Target, NADH dehydrogenase subunit E from Ruminococcus (possibly a single domain of it): MKIKVCIGSSCHLKGSRQVVEQLQALIAQKKLEDQIELAGTFCMNNCQNGVCVSCDDQIYSLTPDTVDQFFNNEVLTKL

Starting design, a 75-residue minibinder: SNRLYARLFIEALRPKLTPRQVAKVDRALTHLIDKGNEAALLDMKAHTERLIQIPDDEEIDRRLDAKVEKVFADN

Here is the predicted structure of the unmutated complex.
Amino acid sequence: MKIKVCIGSSCHLKGSRQVVEQLQALIAQKKLEDQIELAGTFCMNNCQNGVCVSCDDQIYSLTPDTVDQFFNNEVLTKL
Amino acid sequence: SNRLYARLFIEALRPKLTPRQVAKVDRALTHLIDKGNEAALLDMKAHTERLIQIPDDEEIDRRLDAKVEKVFADN
């Protein structure tokens, strides 16, 4: 499974560094490093409502406040 | 931290720039992280994002070389 986080300057101001750190911490906590690849990307075409994140070709808009919900509801359920 | 984020940024650059250009960006970002200059780090990233939109590889090289030289001169 590959999770892509928008790391462009616009998403940086919306908290993409924080989102990246939270996702990496959750992957490590659940010991899923061998199953989940975290990557960066520049173009997801929907950065207006938060940090754009893709998981298996589905695009999500996250803030630091919604990362835990995303991980539990969309990531763990697709493993 | 800035090191994980910079690593992801560098990996996202690999399909968009030549290996030599990626190495120059990597050295500049690493230097700025080591100096703790967050504003310059963000500026270097924004500059690089604009470079990947340029279709002319020689123009990319020219702008990147000038920027990297300034990063090391100022920091």

The site on the target took in a helical stretch bearing S9, H12, L13, R17, V20 and Q24, a strand running from L38 to T41, and the loop residues I7, G8 and F42. The starting binder met it mainly with helices 1 and 3. Every structure and binding outcome here was predicted by computer, and none was measured. Mutations always refer to the binder, and target residues are marked as such.

With F9->Y in place, predicted binding rose, and this design became the current lead. In helix 1, the tyrosine packed against target I7 and F42 just as the phenylalanine had. Binder L42 picked up target S9 and L13, while binder I52 lost target F42. The new hydroxyl showed no hydrogen bond to the target, so the benefit may have come from a small shift in seating.

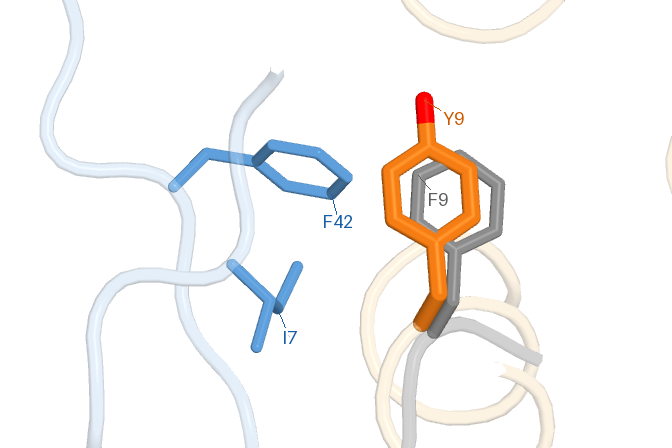
F9->Y beside target I7 and F42, with the old side chain in gray, the new one in orange and target residues in blue. These views use one predicted model apiece and draw its polar contacts as dashes; some don't hold up in repeat predictions, and the text doesn't count them.

L42->Y was a probable wash in the prediction, so leucine stayed. Both side chains lay against target S9, H12 and L13 from helix 3, and binder L13 lost its contact with target F42. There seemed to be room for a ring, but nothing to earn from it.

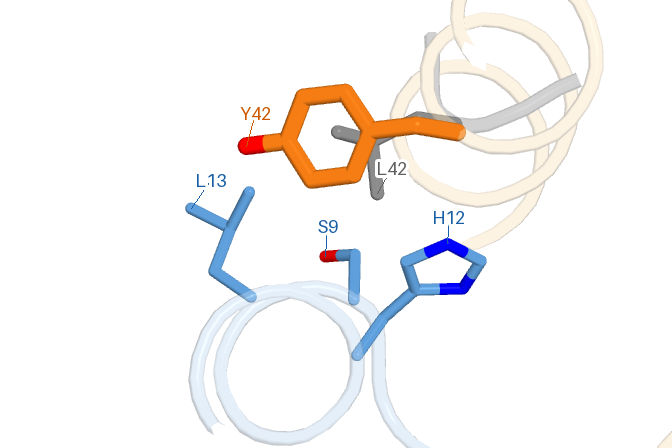
L42->Y with target S9, H12 and L13.

In this model, N2->D + Y9->F + L42->R appeared to leave the binder worse at binding the target. D2 traded a hydrogen bond to target R17 for a salt bridge, and F9 kept the usual ring contacts. R42, however, made no stable contact where leucine had packed, and binder K45 lost its hydrogen bonds to target H12 and the I7 backbone. A charge on that partly greasy patch was a plausible cost, though the design also undid the earlier tyrosine gain.

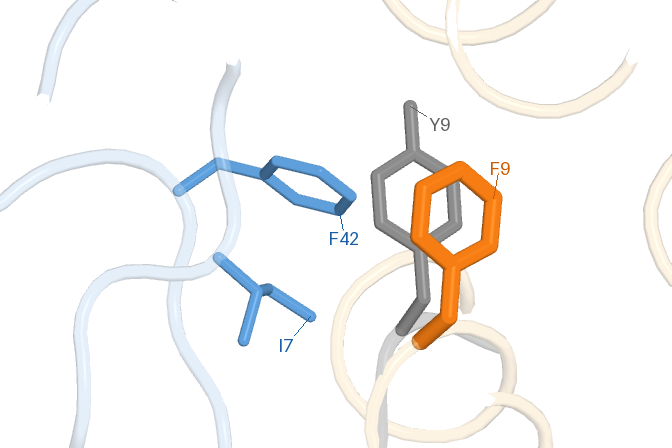
Y9->F with target I7 and F42.

With S1->R in place, computed binding fell. An arginine near target E21 might suggest a salt bridge, but this N-terminal residue only grazed the glutamate before and after. The contacts did not explain the drop.

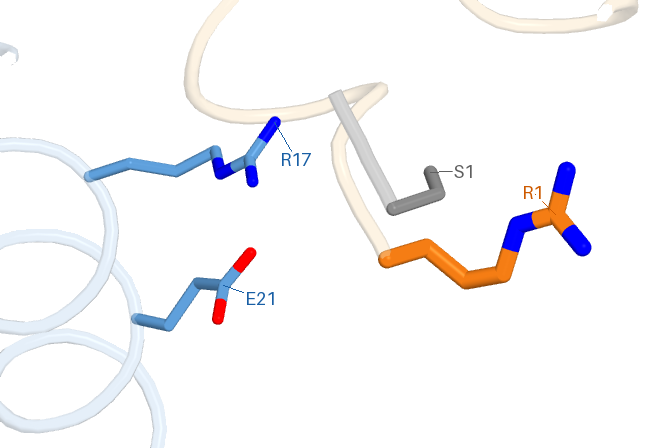
S1->R with target R17 and E21.

A12->V + K16->R + E49->A came out as a probable impairment. In helix 1, V12 added target G40 to its contact with F42, while R16 only brushed the F42 ring that lysine had packed against. In helix 3, E49 had rested on target G8, S9 and F42 and hydrogen-bonded to both the side chain and backbone of S9. Alanine kept none of that, making it the likeliest of the three culprits.

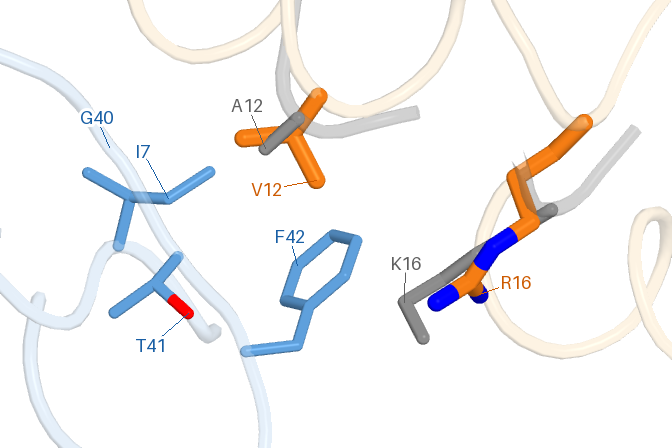
A12->V and K16->R with target I7, G40, T41 and F42.

Y9->I left the modelled binder no better or worse at binding, and tyrosine was kept. Isoleucine held target I7 but no longer reached F42. Binder K45 now packed on that ring and binder A12 on target T41, while binder Y5 lost target S16 and V20. These gains and losses may have cancelled out.

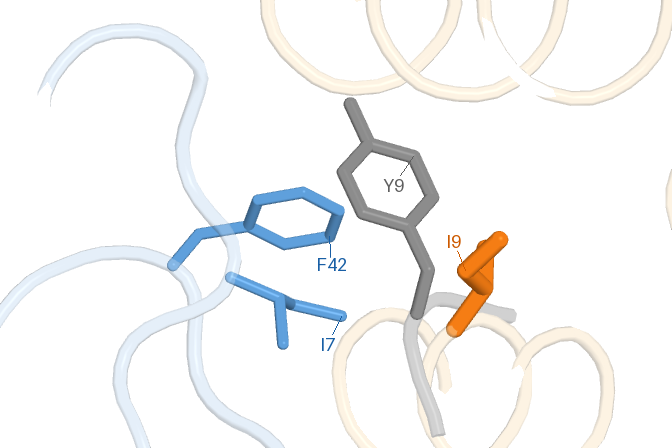
Y9->I with target I7 and F42.

With L8->K in place, predicted binding fell sharply. The leucine had sat in helix 1 against target V20, L38 and A39, a thoroughly nonpolar patch. The lysine variant could not be placed on the target with any confidence. Burying a charge there would mean stripping away its water with no partner to compensate, which was probably the trouble.

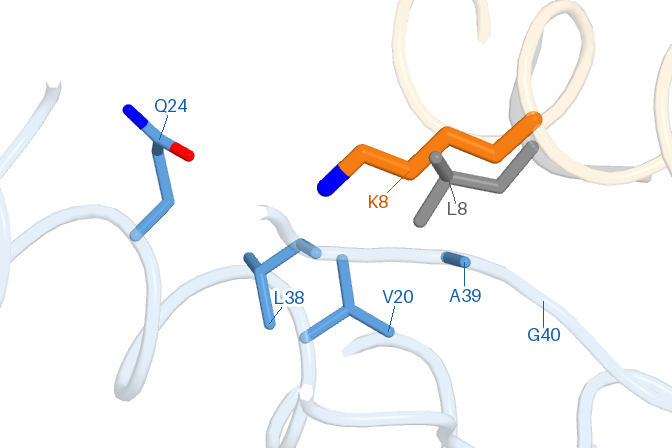
L8->K laid onto the earlier design's pose, with target V20, Q24, L38, A39 and G40.

L42->I was predicted to be a large improvement, and it became the current lead. Isoleucine kept target H12 and L13 and let go of S9, while neighboring binder L41 came to pack on H12. Since the two isomers differ only in where they branch, shape presumably mattered, although the contact changes were modest for so big a gain.

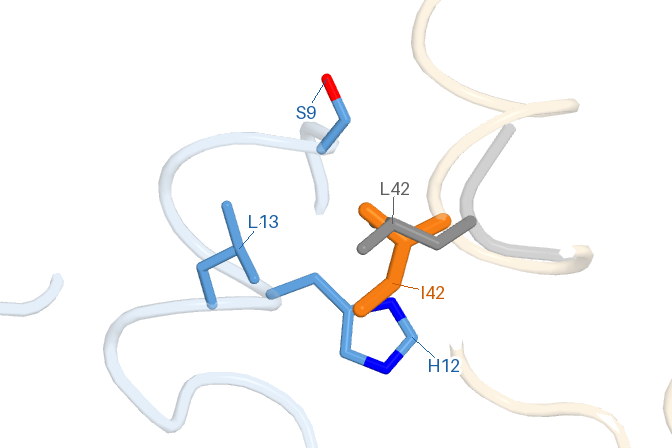
L42->I with target S9, H12 and L13.

In this model, E49->S appeared to leave the binder far worse at binding. Serine barely reached target F42 and lost the glutamate's packing on G8 and S9, along with its hydrogen bonds to S9. Binder K45 also slipped off target S9. This time position 49 was changed alone, and the result suggested that polarity was no use without the reach to present an acceptor to that serine.

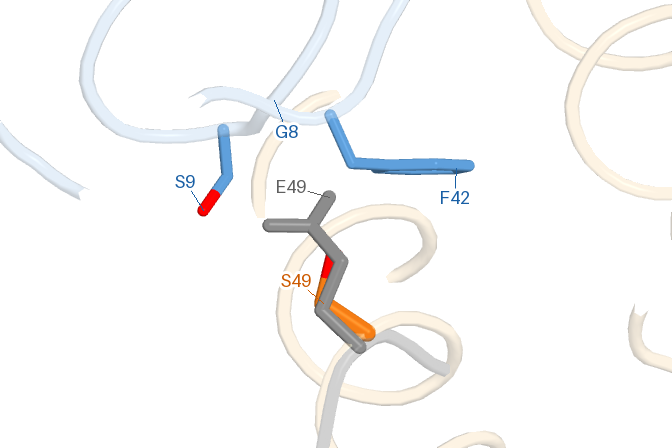
E49->S with target G8, S9 and F42.

With L41->F + K45->M + I52->M in place, expected binding rose, and all three helix 3 mutations passed into the current lead. M45 gave up lysine's hydrogen bonds to target I7 and H12 and packed on S9 and H12. M52 reached target F42, where isoleucine had made no lasting contact, whereas F41 touched target H12 less than leucine had. Elsewhere, binder Y5 gained hydrogen bonds to the backbone of target I7 and G8, and binder N2 gained one to H12, though a few other contacts were lost. Flexible methionines suit packing against rings, but no one mutation could be given the credit.

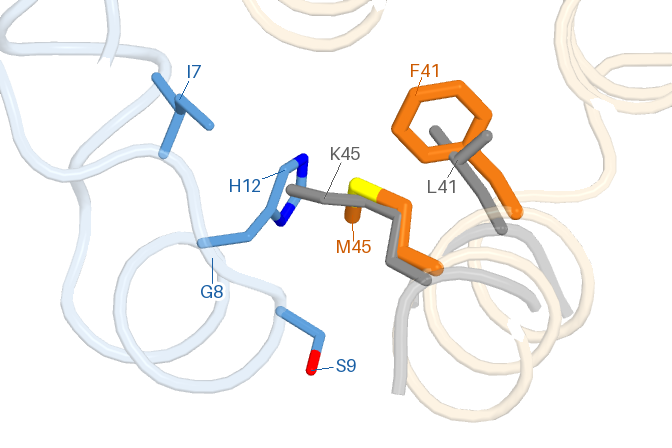
K45->M and L41->F with target I7, G8, S9 and H12.

Y5->F + A12->G + E38->N was a probable impairment in the prediction. F5 still packed on target I7, H12, S16 and R17, but without the hydroxyl it lost the hydrogen bonds to S16 and the backbone of I7 and G8. G12 had only glancing contacts where alanine had packed on target F42, and glycine tends to loosen a helix. Binder position 38 was marginal either way, so the two helix 1 changes were the more likely causes.

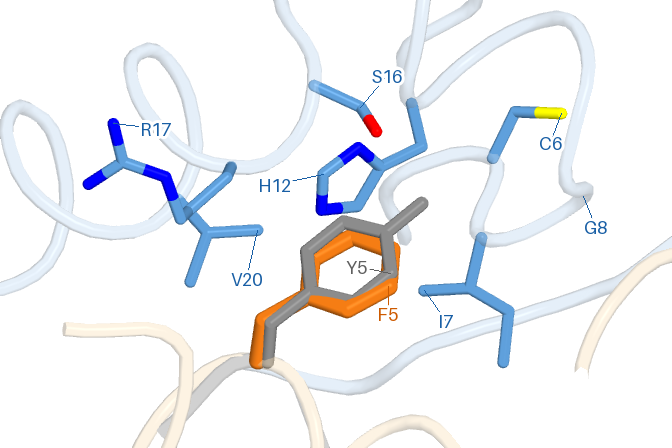
Y5->F with target C6, I7, G8, H12, S16, R17 and V20.

Y9->R + F41->L + M52->R appeared to leave the modelled binder much worse at binding, with no reliable docked arrangement at all. Y9 had covered target I7 and F42, and M52 had also lain on F42, so two positive charges had been aimed at one hydrophobic patch. That seemed a better explanation than restoring L41 near target H12, which an earlier lead had carried, but the effects were not separated.

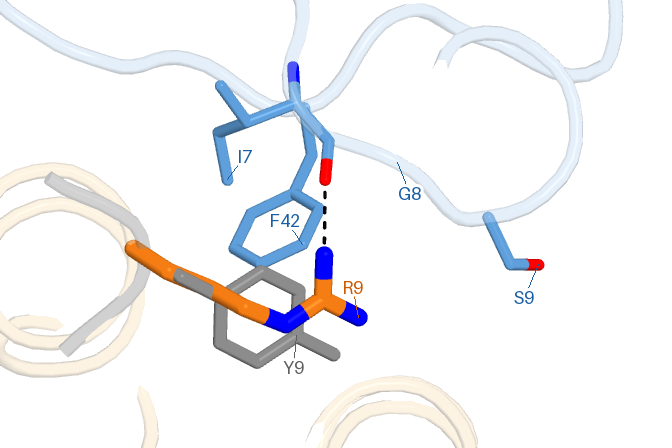
Y9->R with target I7, G8, S9 and F42.

With M45->A in place, computed binding dropped. Methionine had packed on target S9 and H12, and alanine just skimmed S9. This position apparently needed a side chain long enough to fill the space beside the histidine.

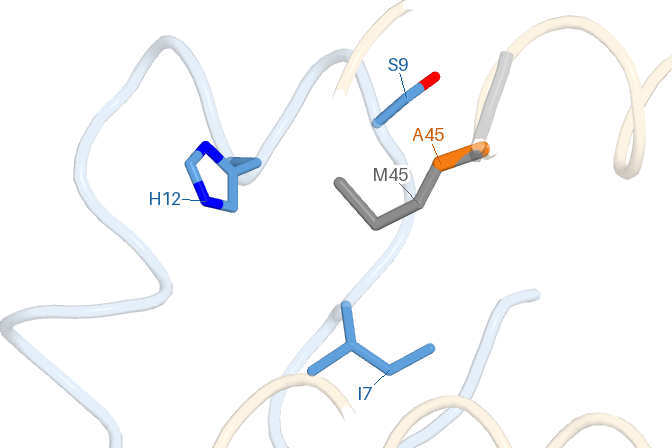
M45->A with target I7, S9 and H12.

L4->W came out as a probable large impairment. Near the start of helix 1, tryptophan packed on the same target residues as leucine, V20 and Q24, so the contacts alone did not account for it. The rigid indole may have been too bulky to sit comfortably there.

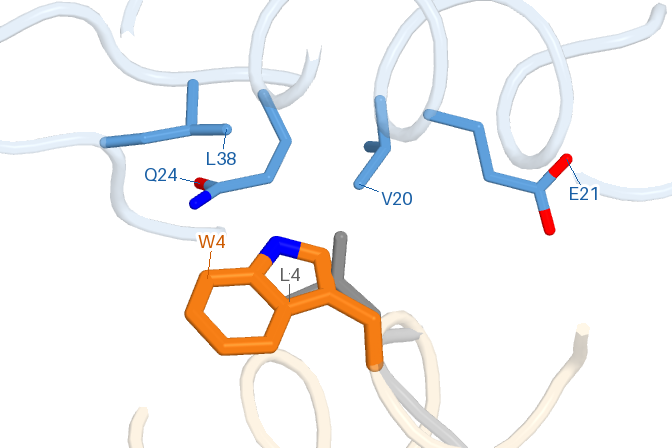
L4->W with target V20, E21, Q24 and L38.

In this model, E38->L + E49->N + M52->F appeared to weaken binding. Binder position 38 stayed peripheral, and F52 packed on target F42 as methionine had. The shorter N49 lost the hydrogen bonds to target S9 and only brushed G8 and F42, and binder Y5 lost its bond to the target I7 backbone. A few new packing contacts elsewhere did not make up the difference, which fitted the alanine and serine results at position 49.

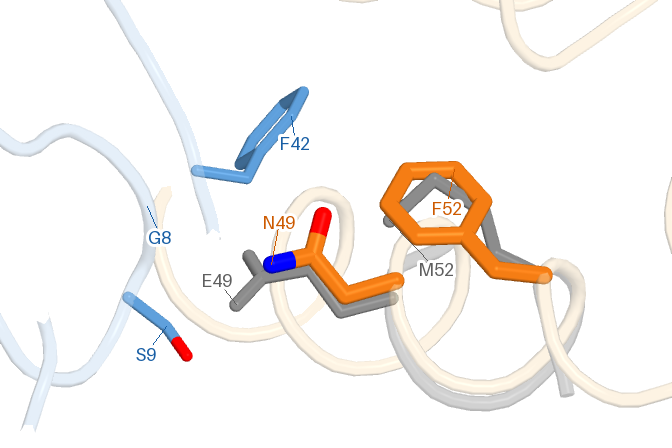
E49->N and M52->F with target G8, S9 and F42.

With L4->K in place, predicted binding declined. Lysine made only light contact with target V20 and Q24, although binder Y5 regained V20. Taken with the tryptophan result, this suggested that the spot preferred a medium-sized nonpolar group.

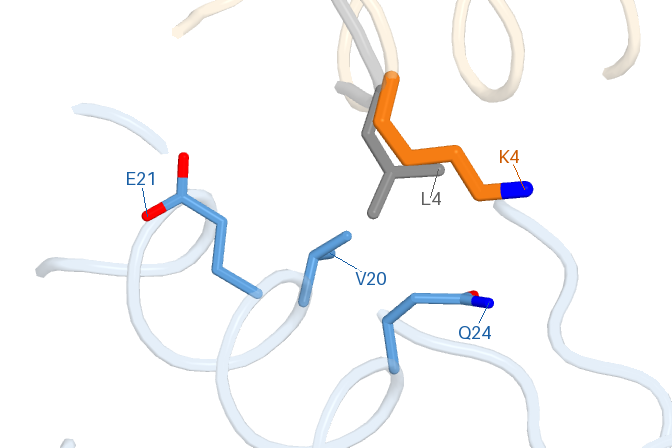
L4->K with target V20, E21 and Q24.

L4->I + K16->R + I42->K was predicted to be a severe impairment. I4 kept target V20 and Q24, and binder position 16 merely swapped a faint contact with target C43 for one with F42. K42 held target H12 but lost L13. That echoed the arginine design and pointed to charge at position 42, though neither substitution was tried alone.

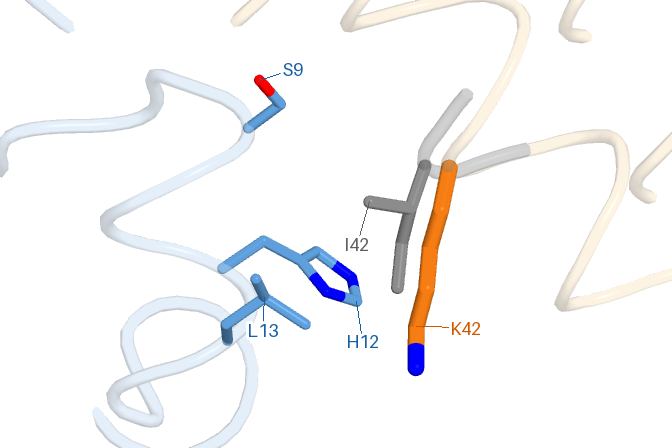
I42->K with target S9, H12 and L13.

The best design overall carried F9->Y + L41->F + L42->I + K45->M + I52->M. It had a confidently modelled interface and was predicted to bind far better than the starting design.

Final sequence: SNRLYARLYIEALRPKLTPRQVAKVDRALTHLIDKGNEAAFIDMMAHTERLMQIPDDEEIDRRLDAKVEKVFADN

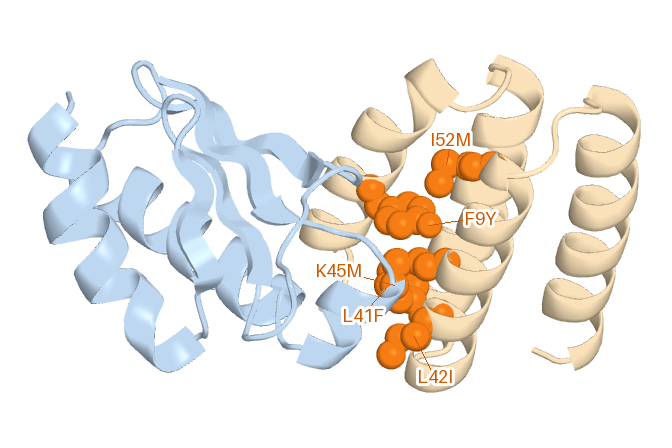
The final complex, with the target in pale blue, the binder in pale orange and the side chains that differ from the start as orange spheres.

For this target, the predictions favored a largely nonpolar face with two polar anchors. On binder helix 1, that meant leucines at 4 and 8 against the patch around target V20, and tyrosine or isoleucine at 9 against target I7. On helix 3, it meant isoleucine at 42 against target H12 and L13, and a long side chain such as methionine at 45 against target S9 and H12. Binder A12, L13 and M52 completed the cover over target F42. The anchors were binder E49, hydrogen-bonding to target S9, and binder Y5, bonding to target S16 and the I7 and G8 backbone, though Y5 was never changed alone.

The predictions argued against lysine at binder position 4 or 8, tryptophan at 4, arginine at 1, and short side chains at 45 or 49. On the weaker evidence of combined mutations, they also disfavored positive charge at 9, 42 and 52 and removing the hydroxyl from Y5.